Researcher: The target is a bacterial FAD/FMN-containing dehydrogenase: MKWLVFFLSVLQCSLAAASEYAIGDHLSVVSLQDQFDQPIAVDNKTHWVLFTRSMDGADVAKTALDGMTTTQLQQYGIVYVADVSGMPSLILKFVAQPKMKDLAYAIALDKEGEATKLFPTAKDTAALLDVDNLQITQIRYFDKAEALKSVLADLMK

The starting design is a 72-residue minibinder: SPWLSENEQERLAFAIEMYLEFLKMLEEFRQEIRRLREEPKEEGDAERAEELERIYAEMQREEPAFIRYFFG

In silico complex, binder last:
């Protein structure tokens, strides 16, 4: 009985872990629109995915990306994907998305939460996924913008 | 606050900035609704005012979800 309870606990943890992408898994191609309603994608040309699902994670990403442009991100195969499905739709449309147009870089917006449903996340972080032909080779979580900025700067050398 | 880390202070400042933008947008809607109601210039201005009033009221009702998303 004791080992069966342990086995069921391990099984539940395994099912929870298997619900998100892990290192070694292949991402599906993600086709979204940016804040200007222009197409933006995660595909086999992508080398890094920066992902946020919360306001705190988005703030880490925003601070770390300060001074960067769409052209720079594209040059290095970096795509910023944000799950904004938790934001009320009128707030997104009339407040947040117009404000995002002030940024020098594009954000791939998952407005419905379905495209990024399985993306790995940790509470209040920005996630950085290393991808090679859509296969995840590394996952890093950042709760501090300066650490994320340092890693991004090293990628762009 | 001296009890918040630098990152926590930055996140709070950003959430406050977004809340001020939300209030600014509500005020802009209110001003346009008032203009359309008090100074109609075109046929259809009353109908446009009604549409903006509906959106304005719906945005006000979204405020609790805004607070949860940006301050939660």
């Amino acid at each position: 009985m004791k080992w069966l309870v342990f086995f069921l606990s391990v099984l539940q943890c395994s099912l929870a872990a298997a619900s998100e992408y892990a290192i070694g898994d292949h991402l599906s191609v993600v086709s979204l629109q940016d804040q200007f309603d222009q197409p933006i994608a995660v595909d086999n040309k992508t080398h890094w995915v920066l992902f946020t699902r919360s306001m705190d994670g988005a703030d880490v990403a925003k601070t770390a990306l300060d001074g960067m442009t769409t052209t720079q991100l594209q040059q290095y195969g970096i795509v910023y994907v944000a799950d904004v499905s938790g934001m009320p739709s009128l707030i997104l449309k009339f407040v947040a998305q117009p404000k995002m147009k002030d940024l020098a870089y594009a954000i791939a917006l998952d407005k419905e939460g379905e495209a990024t449903k399985l993306f790995p996340t940790a509470k209040d972080t920005a996630a950085l996924l290393d991808v090679d032909n859509l296969q995840i080779t590394q996952i890093r979580y950042f709760d501090k913008a300066e650490a994320l900025k340092s890693v991004l700067a090293d990628l762009m050398k | 606050s001296p009890w918040l880390s630098e990152n926590e202070q930055e996140r709070l400042a950003f959430a406050i900035e977004m809340y001020l933008e939300f209030l600014k947008m509500l005020e802009e809607f209110r001003q346009e609704i008032r203009r359309l109601r008090e100074e109609p210039k075109e046929e259809g201005d009353a109908e446009r005012a009604e549409e903006l009033e509906r959106i304005y009221a719906e945005m006000q009702r979204e405020e609790p979800a805004f607070i949860r998303y940006f301050f939660g």

Where do they meet?

Modeller: Binder helix 1 runs past the target's Met55, Asp56, Asp59 and Lys62 toward its Phe94, Val95 and Lys99. Helix 2 covers target Gly86, Met87, Pro88, Leu90 and Ile91, also reaching Met55 and Phe94. Every structure and binding outcome here is computed rather than measured.

Researcher: Each trial is compared with the incumbent, the best design so far. Where does the replacement E62Y stand?

Modeller: Far behind, as predicted. Binder Glu62, in helix 2, rests against target Pro88, Leu90 and Ile91 and hydrogen-bonds to the backbone of the latter two. Tyrosine probably cannot reproduce those bonds, though the variant has no reliable pose to inspect.

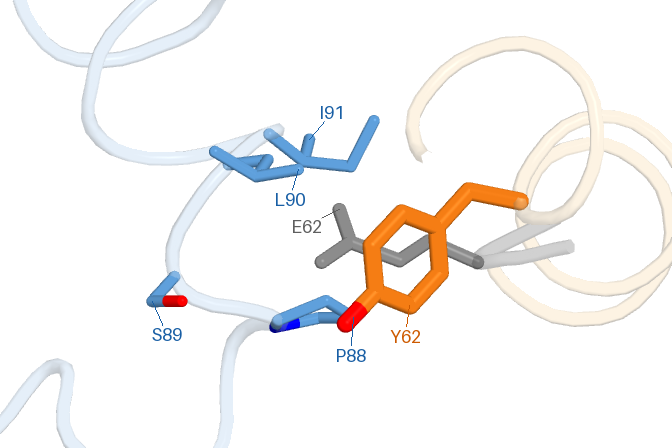
E62Y beside target Pro88, Leu90 and Ile91, with the old side chain gray, the new one orange and target residues blue. In every panel, a dashed line is a polar contact in that particular model; the text goes by what most predictions agree on, which may be fewer bonds.

Researcher: Does E21D do anything to binding?

Modeller: Not really; it is predicted to be neutral. Binder Glu21, in helix 1, forms a salt bridge with target Lys99, and the shorter aspartate keeps it.

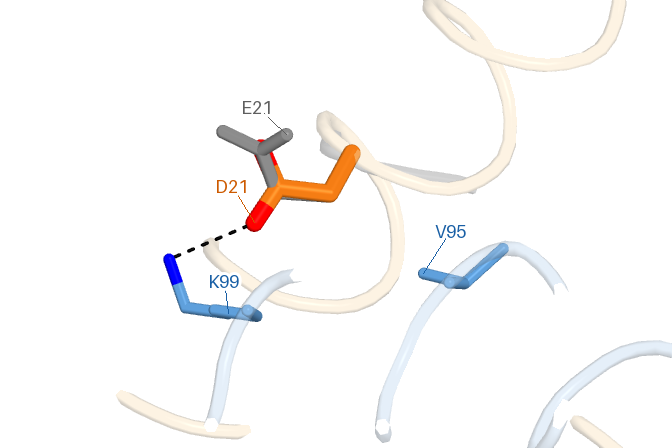
E21D beside target Val95 and Lys99.

Researcher: Do F66I and Y69W together bind more tightly or more loosely?

Modeller: Far more loosely, by prediction. In helix 2, binder Phe66 touches target Ile91, while binder Tyr69 lies against target Met55, Gly86 and Met87. The variant cannot be placed confidently. Reshaping these aromatics may spoil the fit, but neither replacement can be blamed alone.

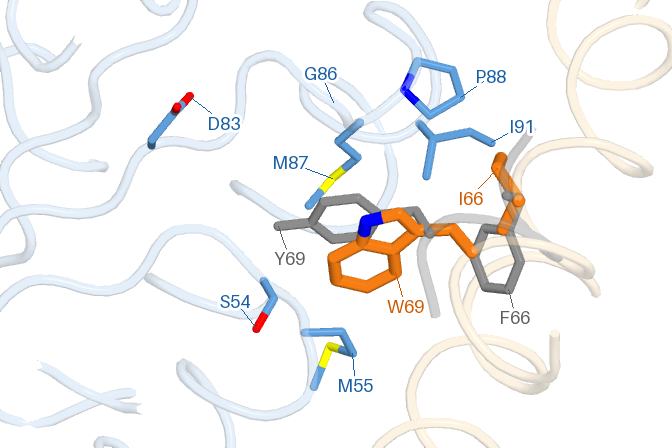
F66I and Y69W laid onto the earlier design's pose, near target Met55, Gly86, Met87 and Ile91.

Researcher: Where does R11K stand against the incumbent?

Modeller: Level in predicted binding. Lysine keeps this helix 1 arginine's contacts with target Asp56 and Asp59 but loses the salt bridge to Asp56, suggesting that bridge is dispensable.

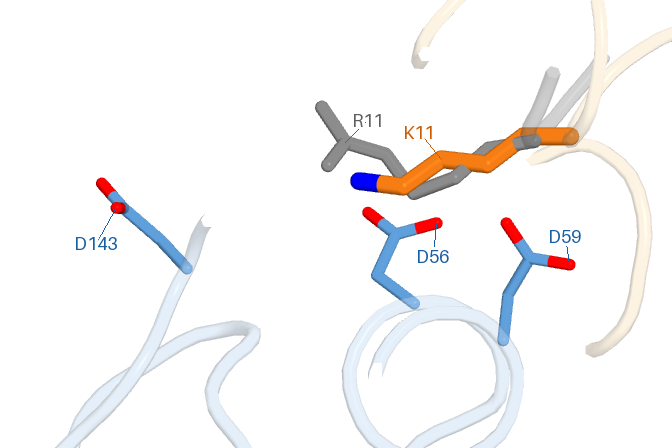
R11K among target Asp56, Asp59 and Asp143.

Researcher: Does E21K affect binding?

Modeller: Yes, it is predicted to weaken it greatly, and no dependable pose emerges. A positive side chain replaces the acid paired with target Lys99, so repulsion is a likely cause.

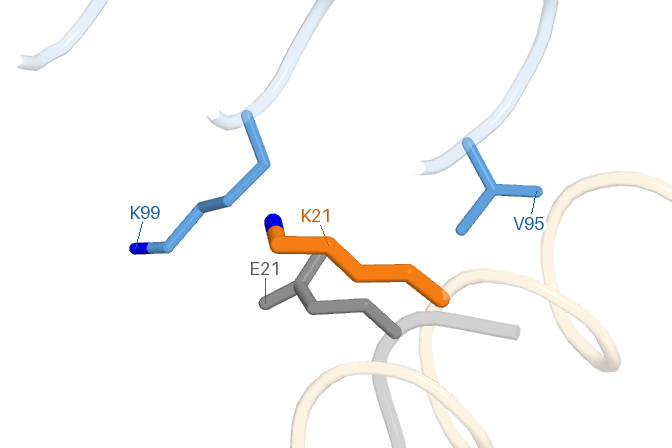
E21K beside target Val95 and Lys99.

Researcher: Is E62Q tighter or looser?

Modeller: Neither; it is expected to bind about as well. Glutamine keeps the backbone hydrogen bonds to target Leu90 and Ile91, so the charge seems unnecessary. Elsewhere, binder Met25 loses contact with target Val95.

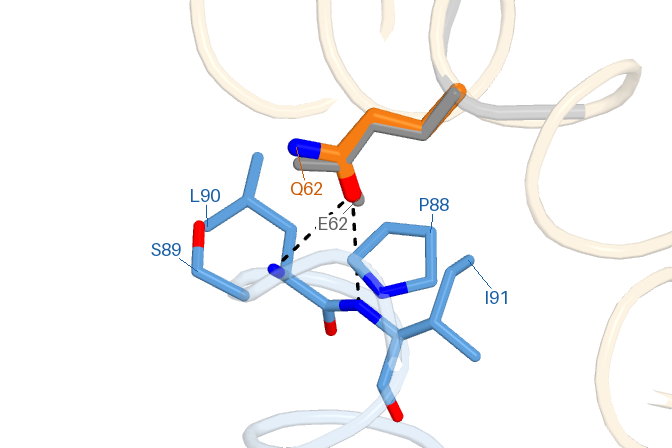
E62Q near target Pro88, Leu90 and Ile91.

Researcher: How does F22R compare with the incumbent?

Modeller: It falls behind in the predictions. Binder Phe22, in helix 1, touches target Ile91 and Val95; arginine reaches only Ile91, and its charge probably suits this greasy patch poorly. Other contacts shift both ways, with binder Glu21 losing its salt bridge.

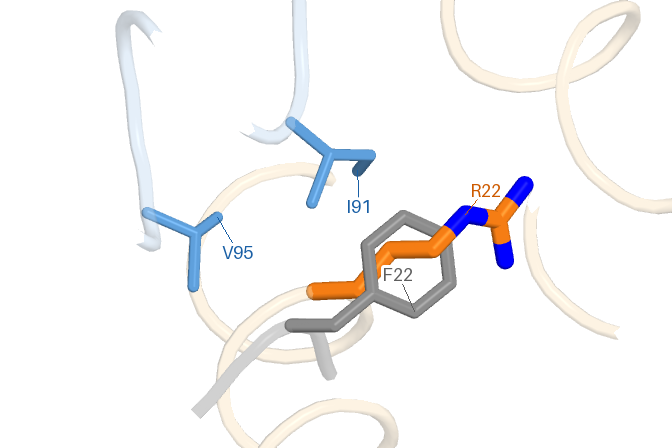
F22R beside target Ile91 and Val95.

Researcher: Does E21K with A65N change binding?

Modeller: Yes, modelled binding is much weaker, with no trustworthy pose. Binder Ala65, in helix 2, normally sits against target Pro88. E21K alone already does comparable harm, so the asparagine's effect is unknown.

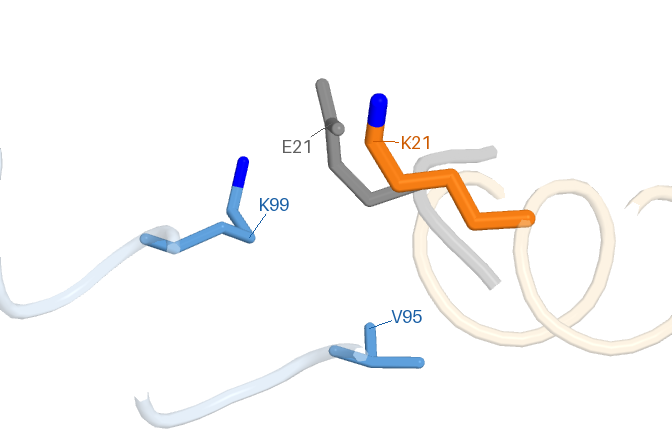
E21K, one of the paired replacements, near target Val95 and Lys99.

Researcher: Does F22Y bind more tightly or more loosely?

Modeller: More tightly, by prediction, and it becomes the incumbent. Tyrosine keeps an aromatic ring against target Ile91 and Val95. The contacts are unchanged, so they do not explain the gain.

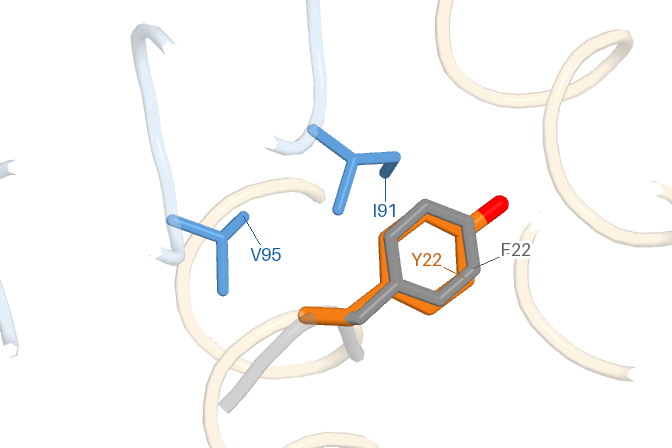
F22Y beside target Ile91 and Val95.

Researcher: Where does adding F70M leave the design?

Modeller: Ahead in predicted binding, so it is carried forward too. Binder Phe70, in helix 2, touches target Met55 and Met87; methionine keeps only Met55. However, binder Phe66 gains target Met87 and Pro88, and binder Met18 gains target Met55. The flexible chain may let its neighbours settle closer.

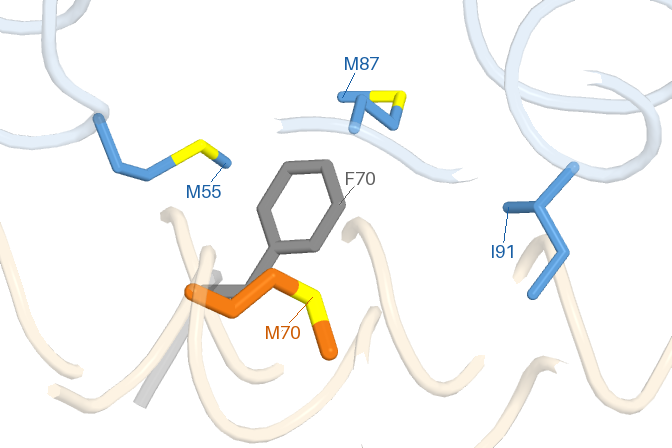
F70M near target Met55, Met87 and Ile91.

Researcher: Does E21A do anything to binding?

Modeller: Not appreciably, as modelled. Alanine still touches target Lys99 without the salt bridge, and binder Glu17 and Met18 gain contact with that lysine. This suggests that E21K suffers from adding positive charge more than from losing the acid.

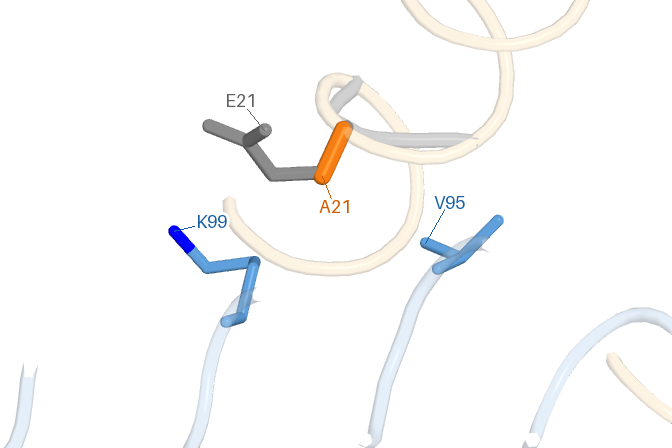
E21A beside target Val95 and Lys99.

Researcher: Is A15L tighter or looser than the incumbent?

Modeller: Neither; computed binding is similar. Binder Ala15, in helix 1, only grazes target Met55. Leucine makes fuller contact, to no evident benefit.

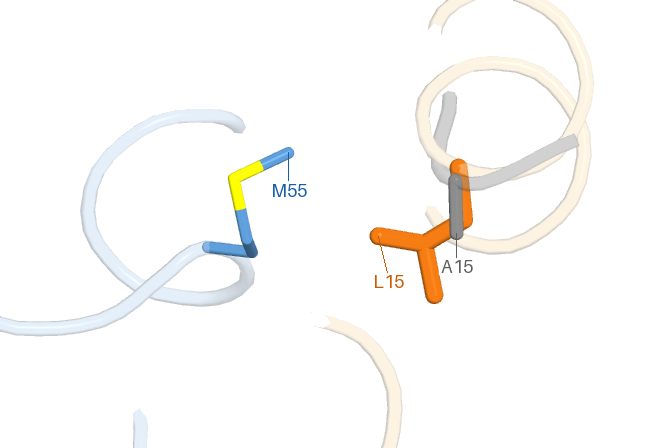
A15L beside target Met55.

Researcher: Where does M18L with M59L stand?

Modeller: Level, by prediction. In helix 1, binder residue 18 keeps target Met55 but loses Ala96. In helix 2, residue 59 keeps target Leu90 and trades Phe94 for Ile91. Both stay hydrophobic, which may be why the pair is tolerated.

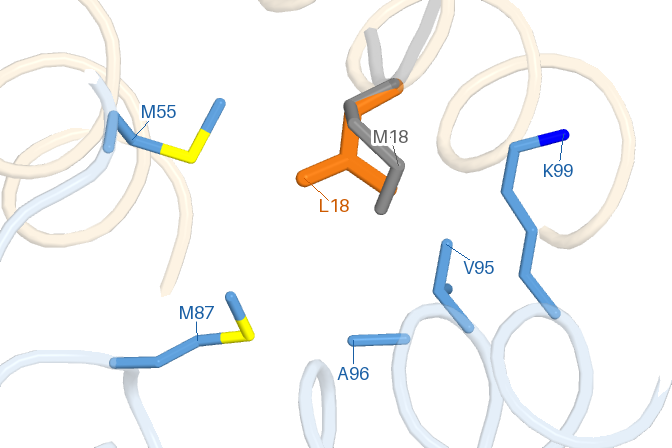
M18L near target Met55, Val95 and Ala96.

Researcher: Does E62M affect binding?

Modeller: Yes, predicted binding weakens sharply. Methionine still touches target Pro88, Leu90 and Ile91, but the backbone hydrogen bonds vanish, and binder Glu10 and Phe66 also lose contacts. With glutamine tolerated and tyrosine not, this position probably needs a well-placed acceptor for the exposed backbone amides where the target helix begins.

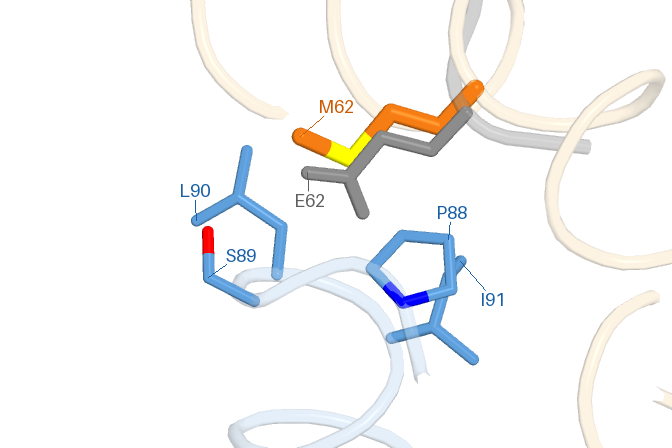
E62M near target Pro88, Leu90 and Ile91.

Researcher: Does I55V bind more tightly or more loosely?

Modeller: Neither, as predicted. Binder Ile55, in helix 2, leans on target Phe94, and the smaller valine preserves that hydrophobic contact.

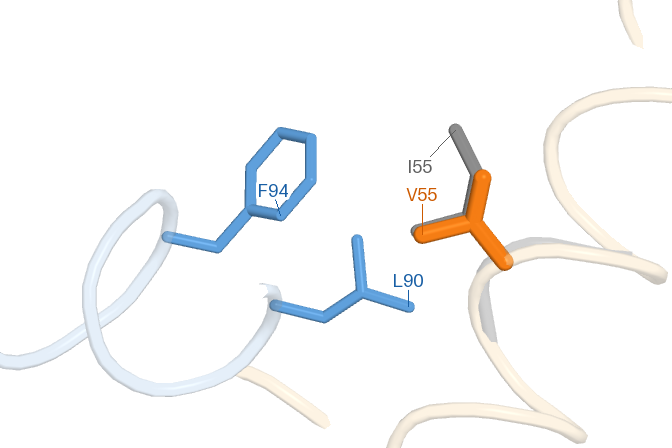
I55V beside target Leu90 and Phe94.

Researcher: Where does E10S with M25T stand?

Modeller: Ahead in predicted binding, making it the incumbent. Both lie in helix 1. Binder Glu10 hydrogen-bonds to target Thr63 but sits near the like charge of Asp59; serine instead hydrogen-bonds to Asp59. Binder Thr25 keeps methionine's contacts with target Phe94 and Val95. Binder Arg11 gains a backbone hydrogen bond to target Asp59, while binder Glu21 gains target Val95 and loses its salt bridge. Relief of repulsion is plausible, but neither replacement is tested alone.

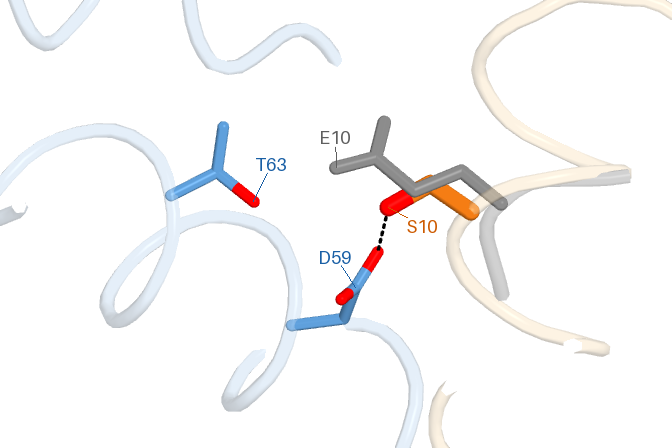
E10S beside target Asp59 and Thr63.

Researcher: Which design is best overall?

Modeller: The one carrying E10S, F22Y, M25T and F70M, predicted to bind far better than the start: SPWLSENEQSRLAFAIEMYLEYLKTLEEFRQEIRRLREEPKEEGDAERAEELERIYAEMQREEPAFIRYMFG

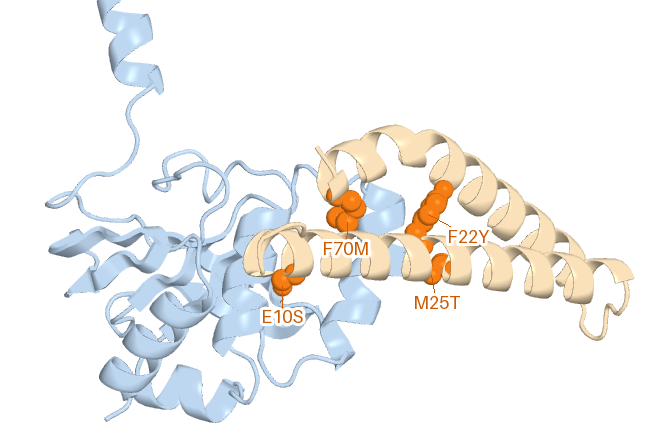
The final complex, with the target pale blue, the binder pale orange and side chains differing from the start as orange spheres.

Researcher: What does this target want from a binder?

Modeller: The predictions favor glutamate or glutamine at binder position 62, bonding to the backbone of target Leu90 and Ile91, amid hydrophobic packing. That packing includes binder Tyr22 against target Ile91 and Val95, and binder Phe66, Tyr69 and Met70 around target Met55 and Met87. They also favor binder Ser10, facing target Asp59, together with Thr25 on the same helix.

Binder positions 11, 15 and 55, and 18 and 59 as a pair, tolerate the modest changes tried, and 21 can do without its acid. The predictions argue against lysine at 21, arginine at 22, tyrosine or methionine at 62, and F66I combined with Y69W.